The target is a DUF7884 domain-containing protein from Bacteria candidate phyla.

Target sequence: MGISAQRAVPILRRLFGHLPSGVAFRLWDGAPVTLGAGAPACTVVLHRPETFSRLVRDPSPLNFAEAYVEGDIDIEGDLFAAMRLANSIEDLRVSFVDRVRILLALVRG

Starting nanobody, numbered sequentially along the chain: DVQLQASGGGSVQAGGSLRLSCVASQNISSMKSLGWYRQVPGSQRERVALILSGTPFYAGSVEGRFTISRDNAKNSIYLQMNNLKPEDSAVYYCRAQSRGDYWGQGTQVTVSS

Here is the predicted structure of the unmutated complex.
Amino acid sequence: MGISAQRAVPILRRLFGHLPSGVAFRLWDGAPVTLGAGAPACTVVLHRPETFSRLVRDPSPLNFAEAYVEGDIDIEGDLFAAMRLANSIEDLRVSFVDRVRILLALVRG
Amino acid sequence: DVQLQASGGGSVQAGGSLRLSCVASQNISSMKSLGWYRQVPGSQRERVALILSGTPFYAGSVEGRFTISRDNAKNSIYLQMNNLKPEDSAVYYCRAQSRGDYWGQGTQVTVSS
């Protein structure tokens, strides 16, 4: 019922593909995704599509940090780098059109 | 168990400031996360601010106005609240999490217009 990992990749690229620091993801199907300009300092492990959907609907640094605290995501590698990157996300808010596209992709998924 | 004692609430006019304090009964340096939450009667508690691995995170509604900090030597967590608005009125709870999940008793903040 949740969004497939293949459909999540374009959403991740839209959210994180322009960042100057590299970040890696491991999705719930085991697929790796590397985004950003640099070599990734950490890997964000997304265990379930429901966690992904919740985070992209409200892409705030606080929501990301609490997901880690609650165990909904794991972080492999440099945790401090991951937290600094999470804090930069709110400054790069997605446009209204992109939010609508992301929400529609989640419903179709 | 860790006990958390929250204090520093009170009544202020809009635009005013308050500093909340939360004293832990045990060492907080090893806590996975430290945070402040707030609750208006009849609503769910909402996240206000969180420290994770030394990095602070804020709800959008309070960013730029609130500052979370800690003092490991005093086993204390703080929330400096500036430019307060009536919508900031709530009971504020501190939280510390490690292997266990610990909450303070709350302190009331009332902001009048």

All structures and effects on binding described here come from computation rather than experiment.

## Round 1: positions 53 and 55

Engineered into the starting nanobody, S53->Y + T55->Y is predicted to tighten binding. The starting design has no reliable placement on the target, whereas the mutant rests its CDR2 residue Y53 against target Y68 and L79, and Y55 against target F80, M83 and R84. One or both rings plausibly help by covering this largely hydrophobic surface. The mutant becomes the running best.

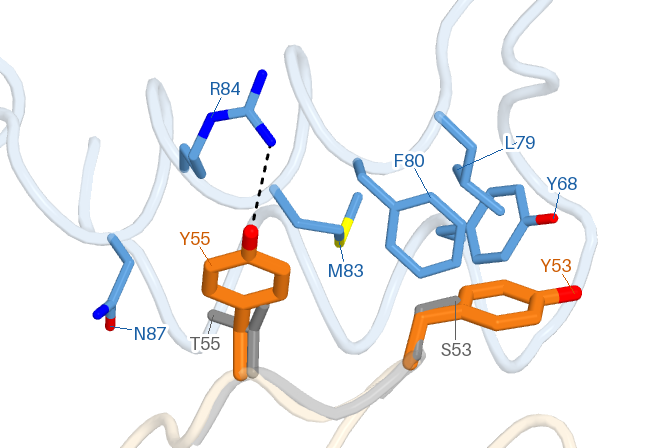
S53->Y + T55->Y, with old side chains gray, new ones orange, and target Y68, L79, F80, M83, R84 and N87 blue. The close-ups each come from a single predicted structure, whose polar contacts are dashed; the text counts only contacts that most of the models share.

## Round 2: positions 53 and 55

Y53->N + Y55->S is expected to impair binding severely. Small polar residues replace the rings that cover target Y68, L79, F80 and M83, and the binder no longer docks convincingly, presumably for lack of nonpolar contact.

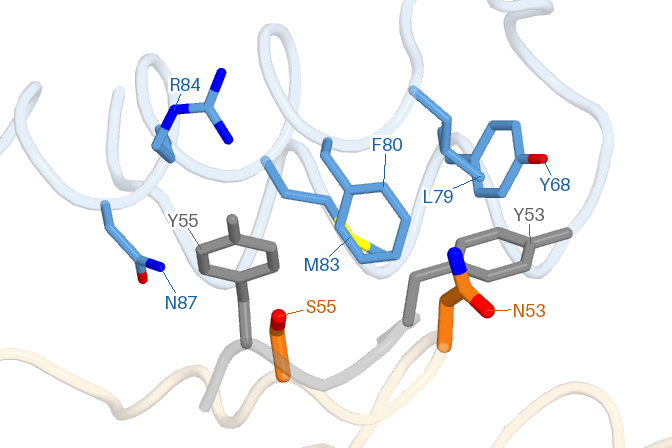
Y53->N + Y55->S beside target Y68, L79, F80 and M83.

## Round 3: positions 55 and 57

With Y55->I + F57->Y, predicted affinity falls sharply. In the running best, binder F57 lies among target P61, L62, A65, M83, A86 and N87; the mutant has no dependable pose. An added hydroxyl may be costly to bury there, although losing the ring at binder position 55 could also be responsible.

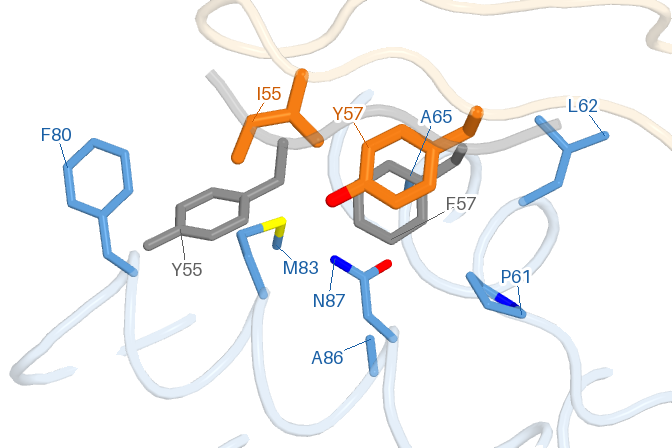
Y55->I + F57->Y beside target P61, L62, F80 and M83.

## Round 4: positions 52 and 57

Introduced into the running best, L52->I + F57->Y greatly loosens modelled binding. Binder L52 ordinarily touches target A65, Y68, V69 and M83, but no credible complex emerges after these conservative changes. The recurrence of Y57 casts suspicion on its hydroxyl without isolating it.

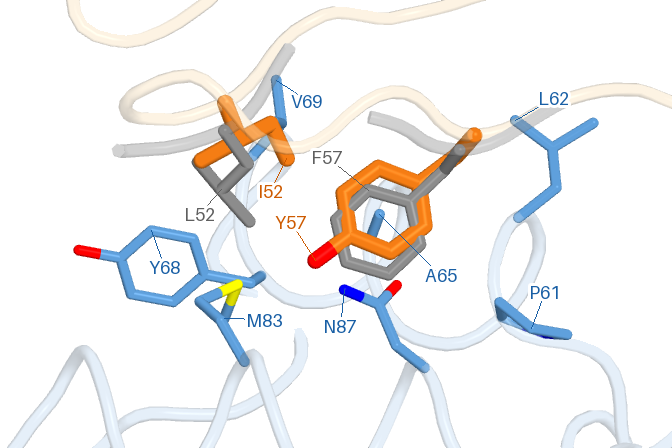
L52->I + F57->Y beside target L62, A65, Y68 and M83.

## Round 5: positions 53 and 55

Y53->F + Y55->R is predicted to weaken binding greatly. The binder's placement becomes uncertain. Since position 53 loses only a hydroxyl, the likelier cause is a flexible, charged side chain replacing the ring next to target F80, M83 and the positive R84.

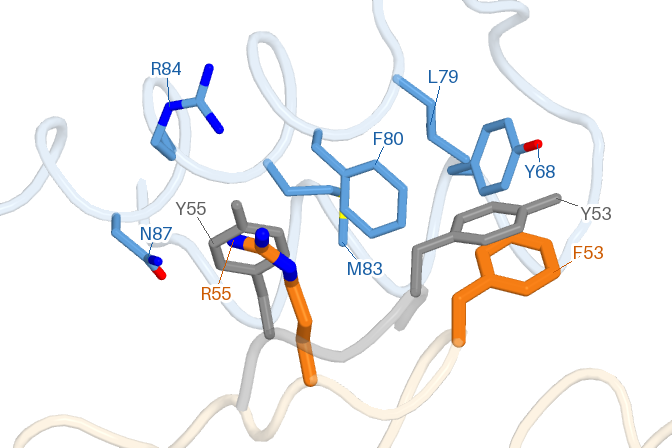
Y53->F + Y55->R beside target Y68, F80, M83 and R84.

## Round 6: positions 33, 52, 54 and 97

With S33->A + L52->V + G54->D + Q97->K, computed affinity rises. Binder A33 in CDR1 and K97 in CDR3 press against target V69, which their predecessors only graze. V52 retains target Y68 and M83, D54 has no stable partner, and binder K32 gains a hydrogen bond to the target's Y68 backbone. Better enclosure of V69 may contribute, but no mutation can be credited alone. All four are carried forward.

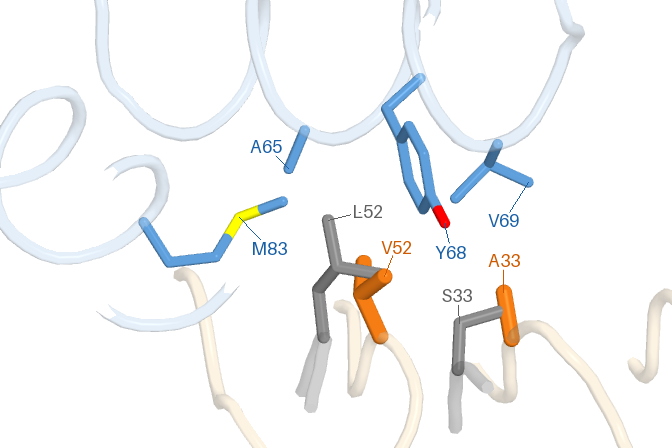
S33->A + L52->V beside target A65, Y68, V69 and M83.

## Round 7: positions 55 and 57

Built into the running best, Y55->L + F57->S is predicted to loosen binding drastically. The original rings together cover the target from P61 and L62 to F80 and M83, and without them no reliable pose remains. Leucine and serine probably leave too much of this surface unfilled.

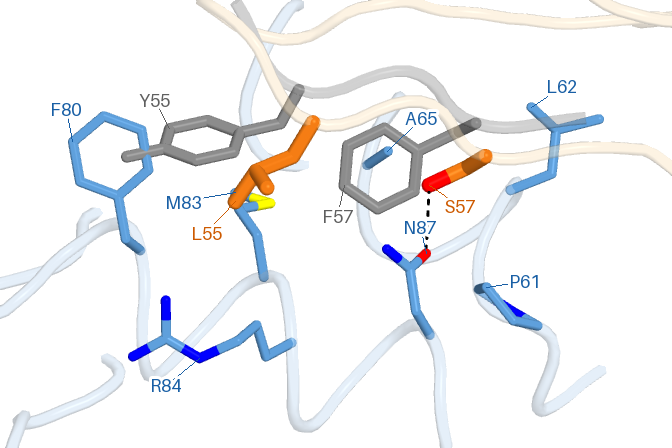
Y55->L + F57->S beside target P61, L62, F80 and M83.

## Round 8: positions 30 and 98

S30->D + S98->G is expected to make little difference to binding. Neither loop position steadily touches the target, before or after. Binder R47 loses its packing against target N63, while binder D101 no longer sits near the like-charged target E70, changes that may offset each other. The pair is not retained.

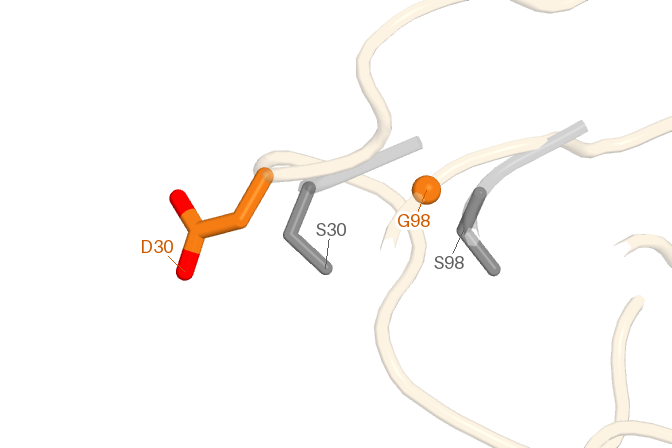
S30->D + S98->G, with no target residue near enough to draw.

## Round 9: positions 58 and 59

With Y58->A + A59->Y, modelled affinity drops steeply. Both original CDR2 residues merely brush target L62, yet the mutant cannot be placed with confidence. Such light contacts do not explain the loss; an effect on loop shape is possible.

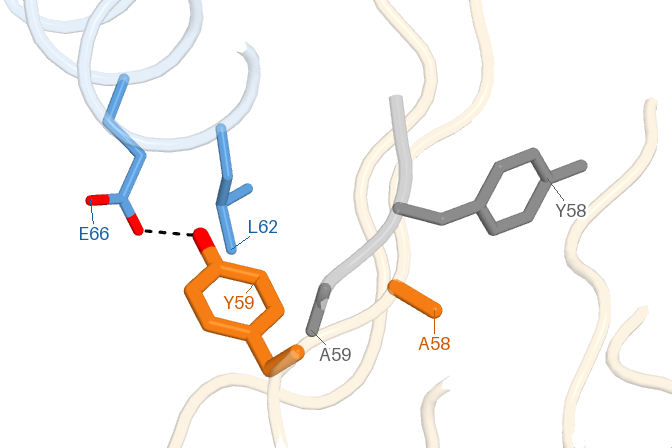
Y58->A + A59->Y beside target L62 and E66.

## Round 10: positions 33 and 97

Engineered into the running best, A33->L + K97->R loosens predicted binding. L33 still touches target V69, while R97 trades that contact for a salt bridge with target E70. Binder K32, however, loses its packing and hydrogen bond with target Y68. The bulkier leucine may displace CDR1 at a cost the salt bridge does not repay.

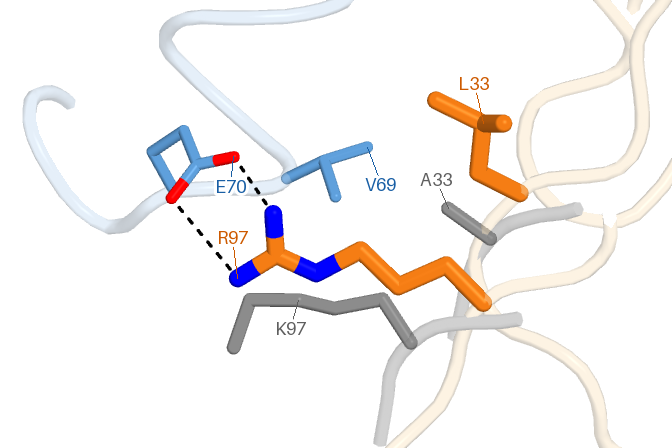
A33->L + K97->R beside target V69 and E70.

## Round 11: positions 33, 55, 58 and 97

A33->I + Y55->I + Y58->Q + K97->R is computed to impair binding severely. The replaced residues meet target V69, F80, M83 and, faintly, L62; the mutant finds no convincing arrangement. Crowding at binder position 33 and ring loss at 55 would both fit earlier rounds, but cannot be separated.

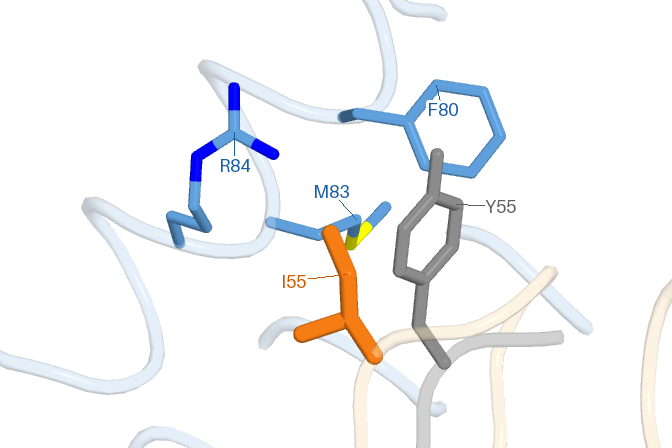
Y55->I beside target F80, M83 and R84.

## Round 12: positions 33 and 57

With A33->G + F57->K, predicted affinity falls. G33 scarcely reaches target V69. K57 keeps the ring's contacts with target P61, L62, A65 and M83, and hydrogen-bonds to N87 and the M83 backbone. Lysine's hydrocarbon stem seems to substitute partly for the ring, but the new bonds do not offset the combined changes.

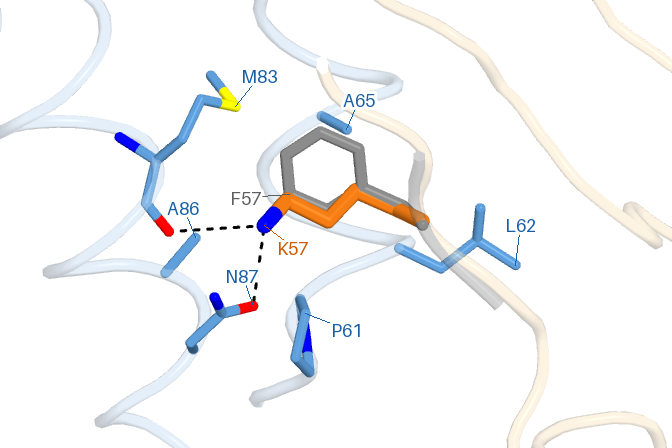
F57->K beside target P61, L62, A65, M83 and N87.

## Round 13: positions 52 and 55

Introduced into the running best, V52->L + Y55->T weakens modelled binding. Both positions revert to their starting residues. L52 adds contact with target A65, whereas T55 loses target F80 and only skims M83, suggesting that the missing ring is the main cost.

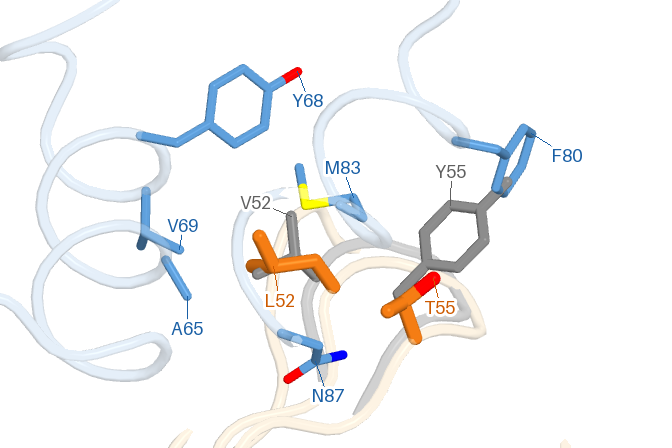
V52->L + Y55->T beside target A65, Y68, F80 and M83.

## Round 14: positions 52 and 55

V52->I + Y55->W is expected to leave binding about the same. I52 additionally reaches target A65 and V69, and W55 covers target F80 and M83 while extending to R84. Another aromatic ring thus appears acceptable at 55, although the added contact brings no clear benefit. The running best stands.

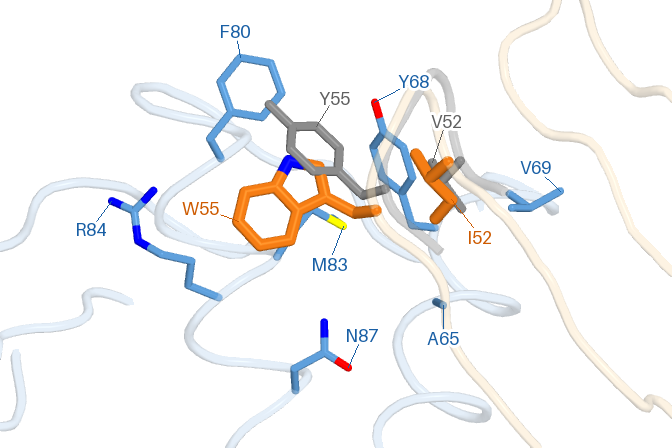
V52->I + Y55->W beside target A65, V69, F80, M83 and R84.

## Round 15: positions 52 and 57

With V52->M + F57->R, computed affinity falls sharply. The original residues both lean on target M83, and no trustworthy pose survives their replacement. Arginine's broad charged group may suit the mostly nonpolar site poorly, though the longer methionine could also interfere.

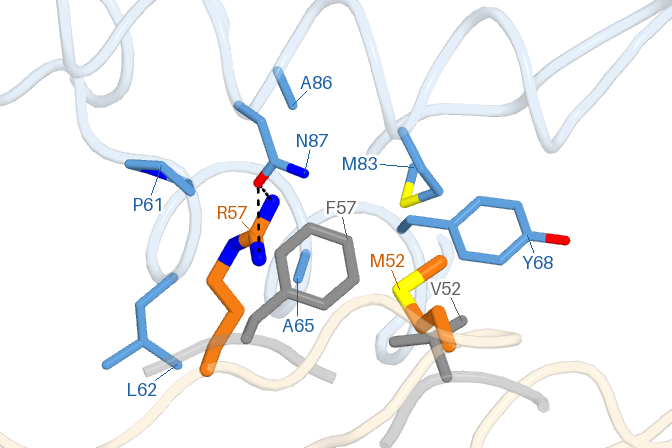
V52->M + F57->R beside target L62, A65, Y68 and M83.

## Round 16: positions 31 and 53

Built into the running best, M31->I + Y53->A is predicted to tighten binding. Position 31 has no steady target contact in either form. Where Y53 touches only target L79, A53 meets both L79 and F80, and binder D54 also reaches F80. The smaller residue may let CDR2 settle closer, outweighing lost hydrogen bonds to target Y68 and E66, although I31 could contribute indirectly. Both mutations are kept.

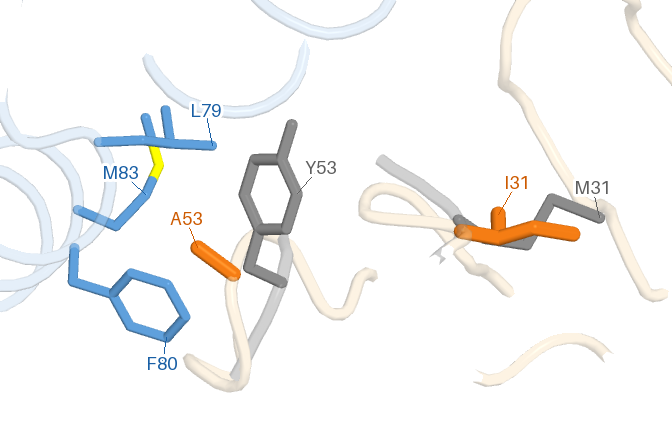
M31->I + Y53->A beside target L79, F80 and M83, with the old binder superimposed on the new pose.

## Round 17: positions 32 and 56

K32->L + P56->T is expected to improve binding. K32 lies against target Y68 and L79, whereas L32 joins L79 and F80, a hydrophobic pair that plausibly suits leucine better. T56 loses the backbone hydrogen bond that P56 makes with target N87, and binder A33 shifts from target V69 to Y68. The contacts point to L32, but its effect is not isolated. Both mutations enter the running best.

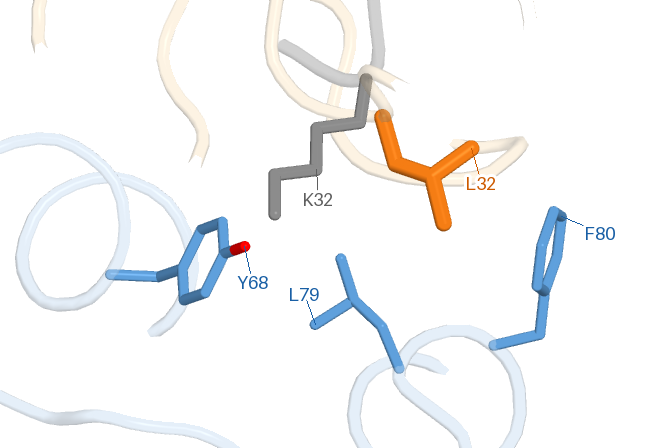
K32->L beside target Y68, L79 and F80.

## Round 18: positions 55 and 57

With Y55->R + F57->Q, predicted affinity drops steeply. The pose shifts and both positions leave target M83. R55 touches target P61, hydrogen-bonds to N87 and forms a salt bridge with E90; Q57 retains target L62 and hydrogen-bonds to E66. These polar interactions, which compete with water, apparently cannot replace the aromatic packing.

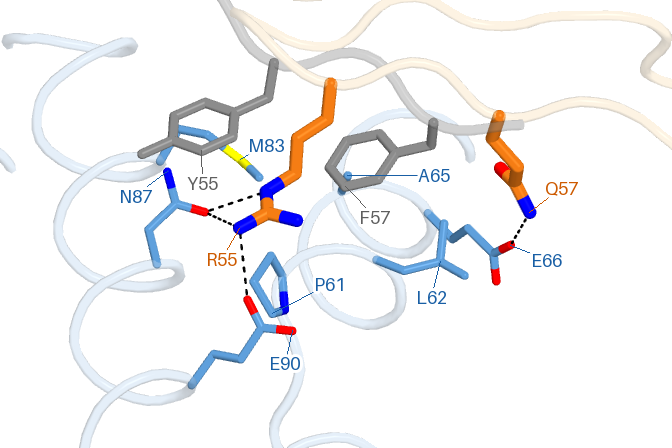
Y55->R + F57->Q beside target P61, L62, E66, M83, N87 and E90.

## Round 19: positions 52 and 53

Engineered into the running best, V52->F + A53->L loosens modelled binding. Both positions give up target L79, with F52 now against target F64, A65 and Y68, and L53 against M83. The binder shifts, separating its D54 from target F80 and its Y55 from target M83. The larger pair seems too bulky for the previous fit.

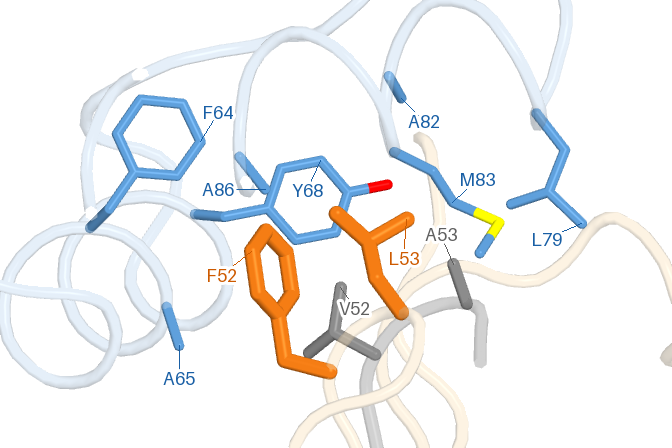
V52->F + A53->L beside target F64, A65, Y68, L79 and M83.

## The resulting design

The best design overall comes from round 17: DVQLQASGGGSVQAGGSLRLSCVASQNISSILALGWYRQVPGSQRERVALIVADYTFYAGSVEGRFTISRDNAKNSIYLQMNNLKPEDSAVYYCRAKSRGDYWGQGTQVTVSS

It accumulates the changes of rounds 1, 6, 16 and 17, has a confidently modelled interface, and is predicted to bind far better than the starting nanobody.

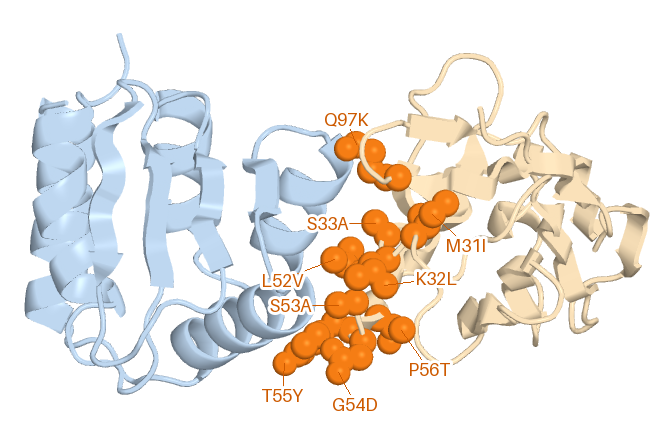
The final complex, with the target pale blue, the binder pale orange, and side chains that differ from the start as orange spheres.

The predictions favor a binder that covers the target's hydrophobic helical surface, chiefly through CDR2. They prefer phenylalanine at binder position 57, against target P61, L62, A65 and M83, and an aromatic residue at 55, against target M83 and R84, where tryptophan appears a workable alternative to tyrosine.

Around these rings, modest aliphatic side chains are favored: binder L32 and A53 on target L79 and F80, V52 between target A65, L79 and M83, and A33 on target Y68. Binder L50 and K97 cover target V69. Binder R47 and R95 form salt bridges with target E66 and E70, respectively, although neither arginine is tested by mutation.

Because the mutations come in combinations, these preferences remain inferences. Taken together, the predictions argue against adding bulk at binder position 33 or at 52 and 53 jointly, against disturbing the binder's Y58 and A59 pair, and above all against giving up the rings at 55 and 57, even in exchange for hydrogen bonds or a salt bridge.